Mutating a minibinder against an MPN domain protein

The target is an MPN domain-containing protein from Chloroflexota, and the sequence used may be just one domain of it.

Target sequence: MTGPPEEQLILTAGQVAEMVTHAWAEHPNEACGILGGRDGRAEKVYPLPNTERSSVRYLAEPQAQLEAMLEIEERGWKIVAIYHSHPHSPAYPSFTDVEMACYPESLYLIISLAEREKPVLRAFRIHIENESEGETETEVEIGQIEEVKVRVEE

The site centers on a target helix presenting P62, Q63, Q65, L66, M69, L70 and E73. Beside it lie strand residues K78 and I79, and loops bearing L59, E61, Y103 and E105.

Starting binder, 68 residues: QTLREALRLLVELIYYRYNGGPSASRAAIEELIREIEYYLENDEEFREYMAENGYDEYFEEMIRELRQ

Predicted structure:
């Protein structure tokens, strides 16, 4: 039985500001990082270097990523979201984002800077679905995208 | 560079530990472990990094948990 959509990602205004600042510092390249916390609540932002100098994709520097993940574990937290920025496009998963979403249990938080004075943050779960009928040999495999509410607390 | 490649594999294994979903088959996990073990056997820089940080013991514990 499914109830109303009650899953949410809870951030503080300070955490939002931290991520938006990071996204602007990397502009016009994508910024990326992870959020450590529990029960859908972010406790700490871990900005990560992006090894791709690109405005349309990211790949976190693996030493920094490992160190963040181990600190999260040591604090008794989990990775509550993986974030990246879209310097020029809306806060919605691109085809590349869906194609590269390897961990369907993770939330993906996207920060759009398409409007300079109004950053937009949206969170998603991205699922890879098998084509049940396989009507064509060349199908675009588009994962099922489920939006998750972002709640910003002061 | 080979250190970054080895670290990326370790990061991926840790993600499976946190988030093991329907896409994480036992065969895929075992192949990933084998690749990391290959780097431990053949890449001195990776071995030193793991030992200096105590990650070699962490890796062994993680493997034990993932194989249950």
């Amino acid at each position: 039985m499914t109830g109303p959509p009650e899953e949410q990602l809870i951030l503080t205004a300070g955490q939002v500001a931290e991520m938006v600042t990071h996204a602007w510092a990397e502009h016009p390249n994508e910024a990326c990082g992870i959020l450590g916390g529990r029960d859908g609540r972010a406790e700490k932002v871990y900005p990560l270097p992006n090894t791709e100098r690109s405005s349309v994709r990211y790949l976190a520097e693996p030493q920094a990523q490992l160190e963040a993940m181990l600190e999260i574990e040591e604090r008794g937290w989990k990775i509550v979201a993986i974030y990246h920025s879209h310097p020029h496009s809306p806060a919605y998963p691109s085809f590349t984002d869906v194609e590269m979403a390897c961990y369907p249990e993770s939330l993906y938080l996207i920060i759009s800077l398409a409007e300079r004075e109004k950053p937009v943050l949206r969170a998603f779960r991205i699922h890879i679905e098998n084509e049940s009928e396989g009507e064509t040999e060349t199908e675009v495999e588009i994962g099922q995208i489920e939006e998750v509410k972002v709640r910003v607390e002061e | 560079q080979t250190l970054r490649e080895a670290l990326r594999l370790l990061v991926e294994l840790i993600y499976y530990r946190y988030n093991g979903g329907p896409s994480a088959s036992r065969a895929a996990i075992e192949e990933l472990i084998r690749e990391i073990e290959y780097y431990l056997e053949n890449d001195e820089e990776f071995r030193e990094y793991m030992a200096e940080n105590g990650y070699d013991e962490y890796f062994e514990e993680m493997i034990r948990e993932l194989r249950q």

The binder lays its first helix across this site, with support from its third and fourth. All structures and binding outcomes here are computational estimates, and none has been measured. Each variant is built on and compared with the template, the best design so far. Mutations are always in the binder.

The first mutation is R to K at position 4, where the arginine forms a salt bridge with target E61 and rests on P62. In terms of predicted binding, the variant is on par with the template, which stays. The lysine keeps P62 but loses the salt bridge, suggesting that this charge pair contributes little.

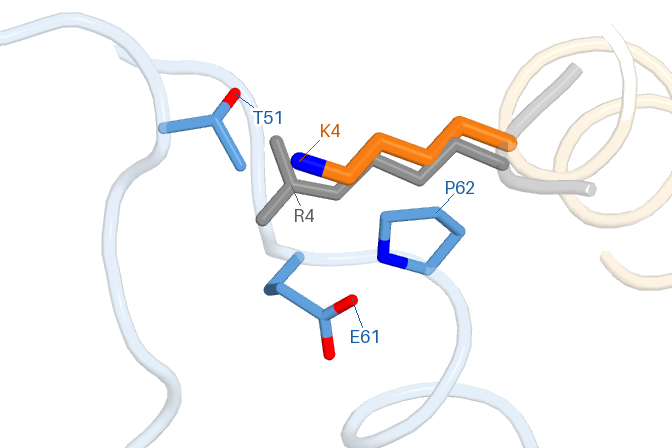
R to K at position 4 near target T51, E61 and P62, with the old side chain gray, the new one orange and target residues blue. The close-ups each come from a single predicted structure, whose polar contacts are dashed; the discussion ignores those that don't recur across predictions.

Next is V to F at position 11, where the valine sits against target Q65, L66 and M69. The predicted verdict is strongly destabilizing for binding, and the mutation is dropped. The model cannot place this binder with confidence, so there are no new contacts to read. An aromatic ring is probably too bulky for this spot.

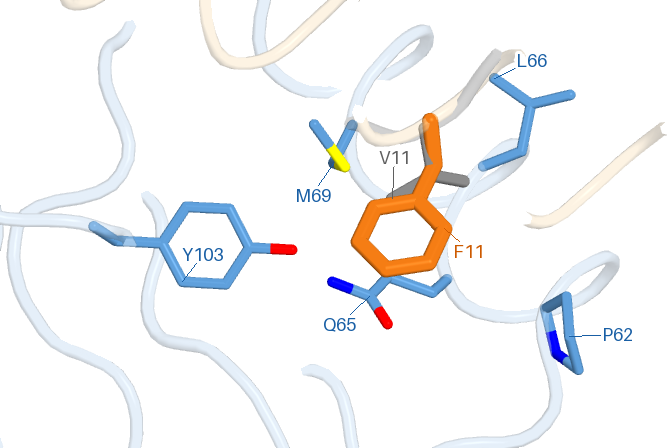
V to F at position 11, with target P62, Q65, L66 and M69.

L to V at position 7 replaces a leucine touching target P62 and Q63. Predicted binding after this mutation is better, and the variant becomes the template. The valine keeps both contacts and adds L66, while binder I14 gains target L70 and binder Y15 loses M69, I79 and I82. The shorter side chain may let the two helices settle together more snugly.

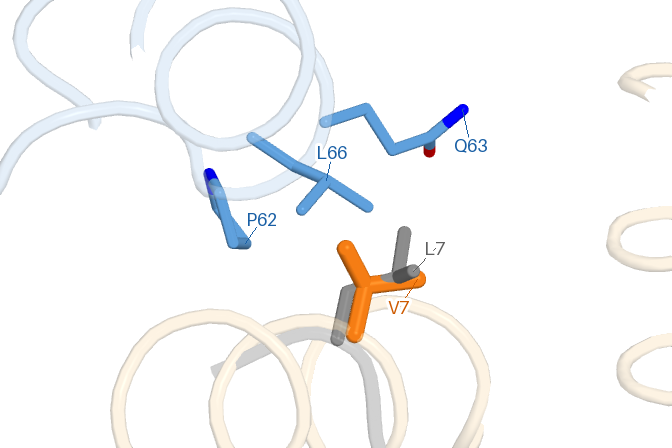
L to V at position 7, with target P62, Q63 and L66.

The next variant combines R to D at position 4, N to Q at position 19 and I to V at position 29. In the template, R4 touches target P62, N19 touches E105, and I29 has no steady contact. Predicted affinity holds steady, and the template is unchanged. D4 hydrogen bonds to target Q63 but sits near the like-charged E61, effects that may cancel. Q19 moves to target I79, and V29 stays out of the interface.

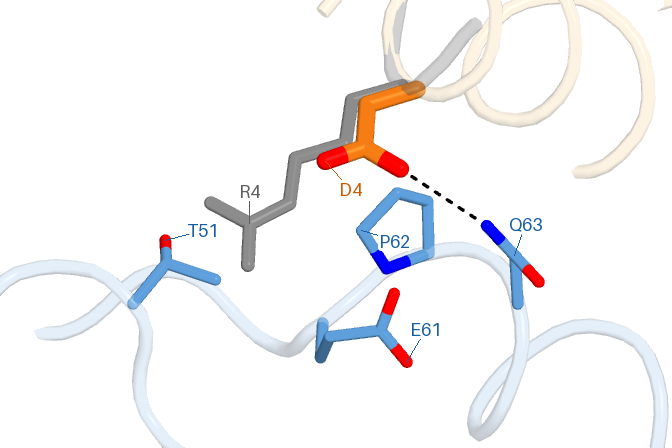
R to D at position 4, with target E61, P62 and Q63.

L to K at position 3, V to A at position 7 and N to Q at position 19 come together. L3 grazes target Q63, V7 touches P62, Q63 and L66, and N19 touches E105. The predicted consequence is much weaker binding, so none is kept. K3 still grazes Q63 and Q19 meets Y103, but A7 falls short of L66. Binder I14 also loses L70, and Y49 loses Q63. An undersized alanine is a plausible cause, though it is not tested alone.

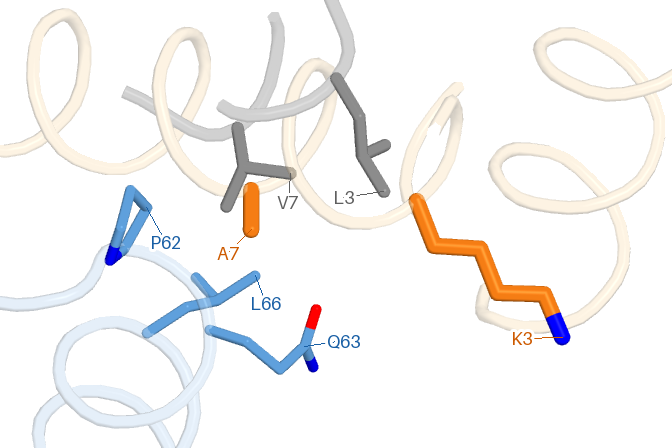
V to A at position 7 and L to K at position 3, with target P62, Q63 and L66.

Another variant has L to P at position 10, I to F at position 14 and Y to W at position 58. L10 touches target L66, I14 touches M69 and L70, and Y58 lies on L70 and hydrogen bonds to E73. Following these mutations, the binder is expected to bind far less tightly, and the template stays. No reliable bound arrangement emerges. Proline tends to break helices and the larger rings could crowd the interface, but their effects cannot be separated.

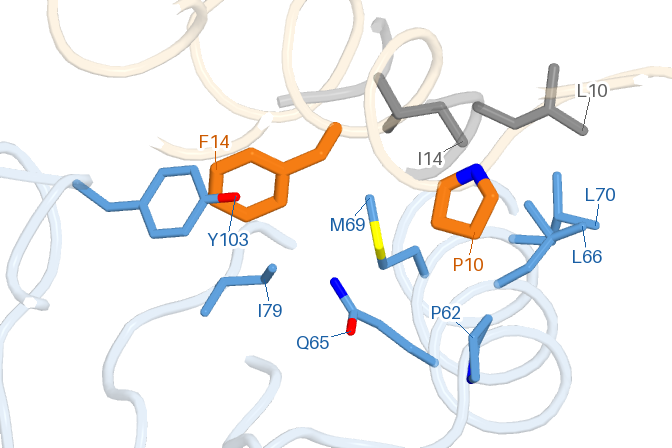
I to F at position 14 and L to P at position 10, with target L66, M69 and L70.

Y to D at position 15 replaces a tyrosine resting on target Y103. In terms of binding, this presumably leaves the binder level with the template, and it is not adopted. The aspartate still touches Y103, while binder Y18 loses its packing against E73. The ring at position 15 seems dispensable in this template.

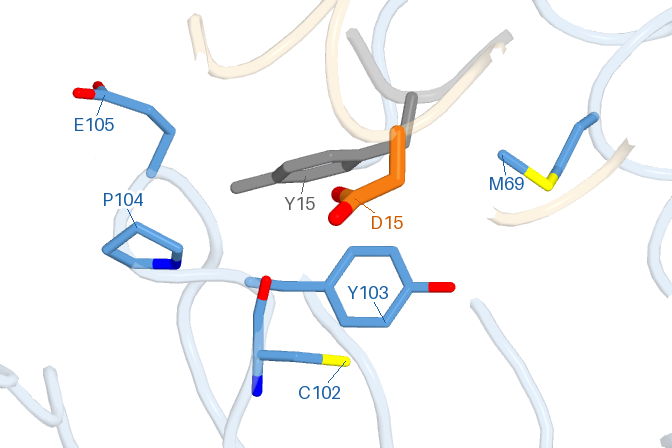
Y to D at position 15, with target M69, Y103, P104 and E105.

Next come R to Q at position 8, R to Q at position 17 and F to L at position 59. R8 touches target P62, R17 forms a salt bridge with E73, and F59 touches L66. The computed verdict is heavily destabilizing for binding, and all are discarded. Q8 keeps P62, but Q17 and L59 have no steady target contact. Either lost interaction could matter, and this variant cannot tell them apart.

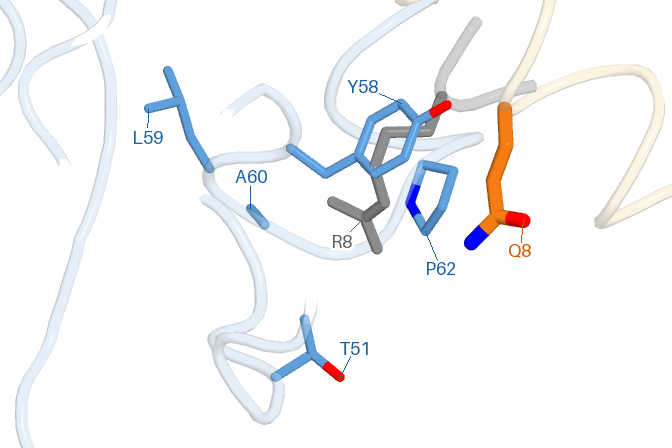
R to Q at position 8, with target L59, A60 and P62.

E to I at position 35 alters a residue in the second helix with no steady target contact. Predicted binding afterward matches that of the template, which stays. The isoleucine is also out of reach of the target. The salt bridge from binder R17 to target E73 disappears at no evident cost, hinting that it is not essential.

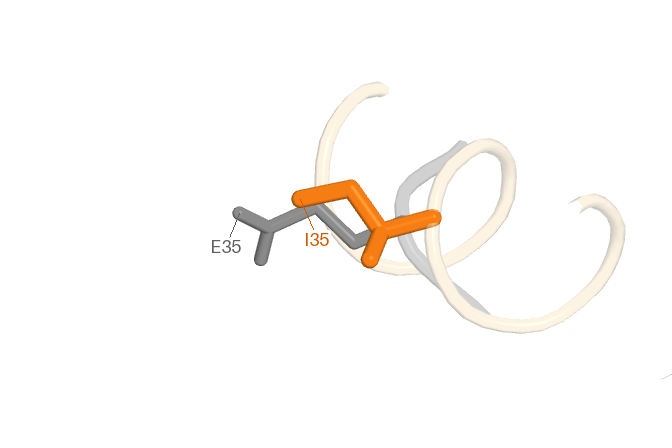
E to I at position 35, with no target residue near enough to draw.

F to I at position 59 replaces the ring that touches target L66 from the fourth helix. For this variant, predicted affinity declines sharply, and the phenylalanine is retained. The isoleucine makes no steady target contact. Binder I14 loses L70 and N19 loses E105, although Y15 regains M69 and I79. The ring probably offers reach, or support between the binder's helices, that a branched aliphatic side chain lacks.

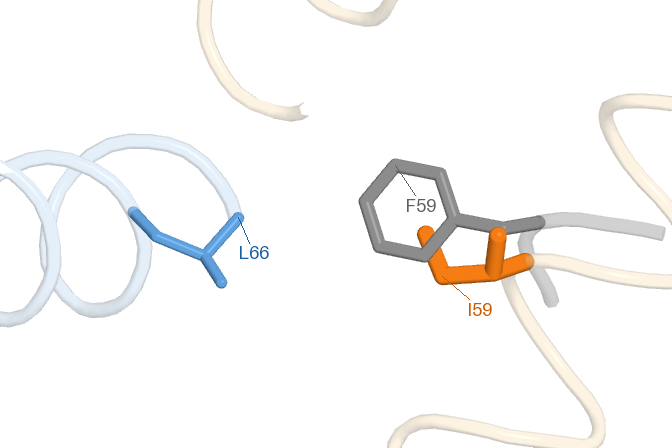
F to I at position 59, with target L66.

F to M at position 59 exchanges the same ring on target L66 for a flexible chain. The modelled consequence is again much weaker binding, and the template stays. The binder's placement becomes too uncertain to assign contacts. Taken with the isoleucine and the earlier leucine, this suggests that hydrophobicity is not enough here and that the ring's size and shape matter.

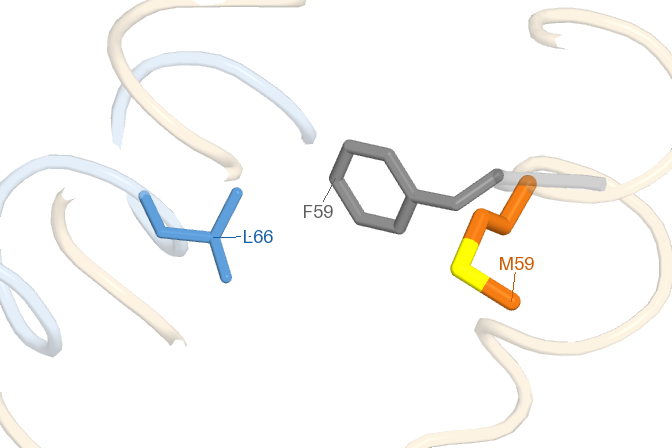
F to M at position 59, with target L66.

P to Q at position 22 changes a loop residue with no steady target contact. Following it, the binder is predicted to bind about as tightly as the template, which is kept. The glutamine only brushes target E105, and binder Y18 loses its packing against E73. This loop seems too peripheral to matter much.

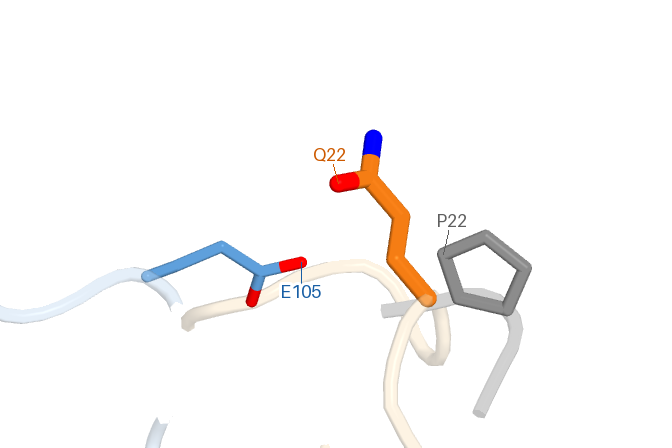
P to Q at position 22, with target E105.

The next variant carries R to N at position 4, V to I at position 11 and N to Y at position 19. R4 touches target P62, V11 touches Q65, L66 and M69, and N19 touches E105. In terms of predicted binding, it is superior and becomes the template. N4 keeps P62 and hydrogen bonds to Q63, as aspartate did, but without a negative charge beside E61. I11 adds P62 to the valine's contacts, and Y19 hydrogen bonds to the backbone of I79. Each could help, and none can be credited alone.

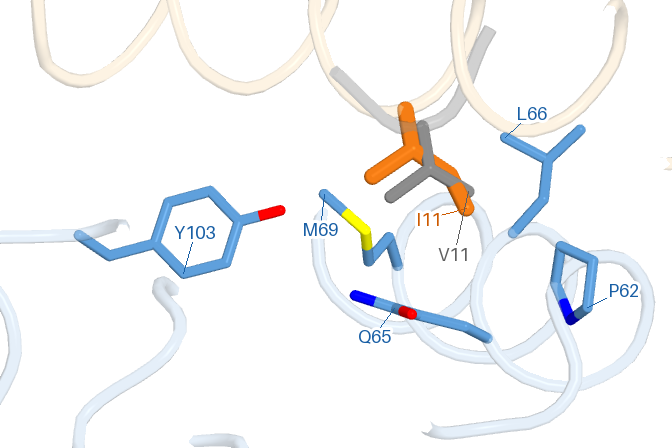
V to I at position 11, with target P62, Q65, L66 and M69.

Y to P at position 55 replaces a tyrosine lying on target L66 and L70. The predicted verdict is destabilizing for binding, so the tyrosine stays. The proline touches only L70, and binder I14 loses L70, although Y49 picks up L66. Proline likely covers less of the two leucines and may also distort the fourth helix.

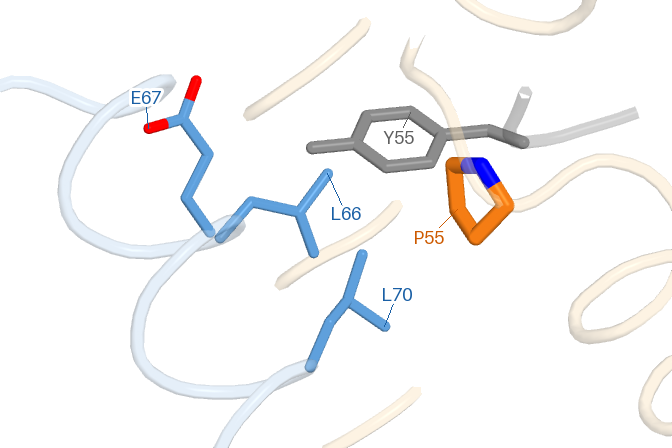
Y to P at position 55, with target L66, E67 and L70.

I to A at position 11 shortens the side chain that contacts target P62, Q65, L66 and M69. Computed binding after this mutation is far worse, and it is dropped. The alanine loses P62 and only skims the other three. New contacts from binder Y15 to S106 and from Y49 to L66 do not compensate. Alanine apparently underfills a space that phenylalanine overfills.

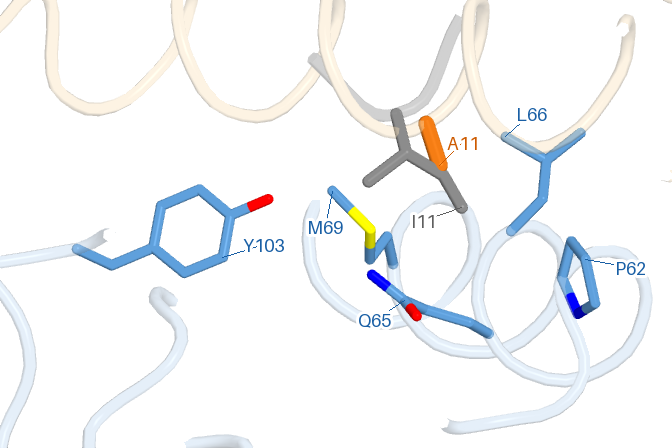
I to A at position 11, with target P62, Q65, L66 and M69.

I to V at position 14 trims a residue that touches target M69 and, in some models, L70. For this variant, predicted affinity improves, and it becomes the template. The valine touches both. Binder Y15 gains a hydrogen bond to the backbone of target E105, and F59 regains L66, a contact absent from the previous template. Removing one carbon may let neighboring residues sit closer to the target.

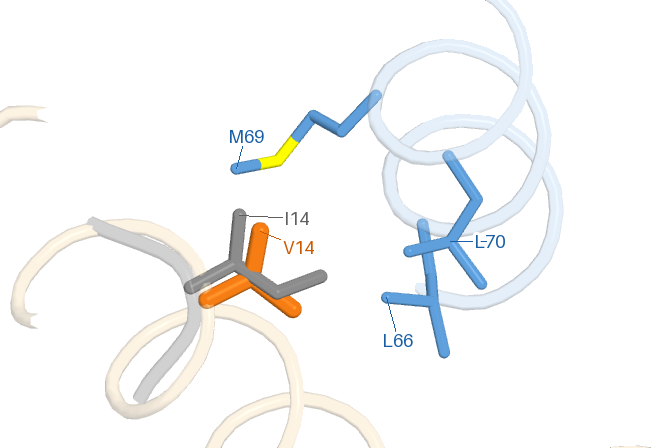
I to V at position 14, with target L66, M69 and L70.

R to M at position 8, L to F at position 10 and Y to L at position 58 are made together. R8 touches target L59 and P62, L10 touches L66, and Y58 touches L70. The predicted consequence is weaker binding, and the template stays. M8 keeps only P62, while F10 and L58 keep their predecessors' partners. Binder Y15 gains packing on E105 and Y49 on L66, but F59 loses L66 and L70, and Y19 loses a hydrogen bond to E73. The larger F10 might displace F59, though no mutation is isolated.

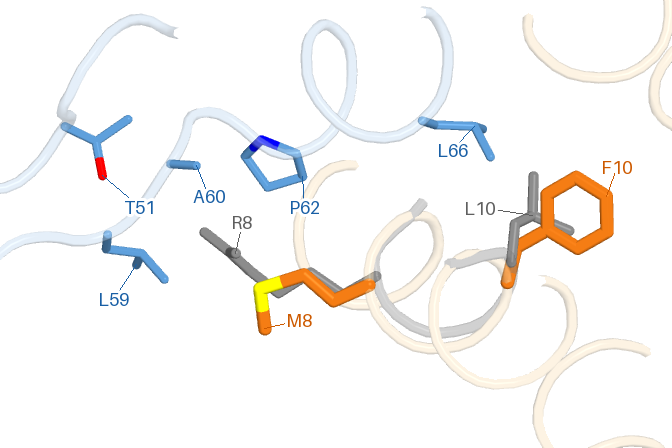
R to M at position 8 and L to F at position 10, with target L59, P62 and L66.

The best design overall carries N4, V7, I11, V14 and Y19. Its modelled interface is confident, and it is predicted to bind far better than the starting binder.

Final binder: QTLNEAVRLLIELVYYRYYGGPSASRAAIEELIREIEYYLENDEEFREYMAENGYDEYFEEMIRELRQ

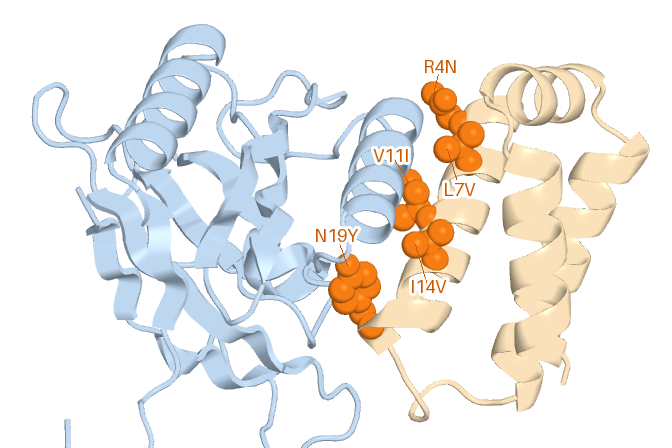
The final complex, with the target pale blue, the binder pale orange and side chains that differ from the start as orange spheres.

The predictions favor a close hydrophobic fit over target P62, L66, M69 and L70. Binder positions 7, 11 and 14 carry its center and suit compact, branched side chains: valine at 7 and 14, and isoleucine or valine at 11. L10 adds cover on L66. From the fourth helix, F59 and Y55 lie over L66 and L70, and both are best left as they are, with Y58 alongside on L70.

At the edges, the favored design uses neutral hydrogen bonding groups, N4 to target Q63 and Y19 to E73 and the I79 backbone, though their separate contributions are unknown. The salt bridges to E61 and E73 appear dispensable, and binder positions 15, 22 and 35 tolerate the changes tried. The predictions argue against alanine or phenylalanine at 11, aliphatic or methionine replacements at 59, and proline in the interface helices. Less certainly, they also disfavor alanine at 7 and rings at 10 or 14.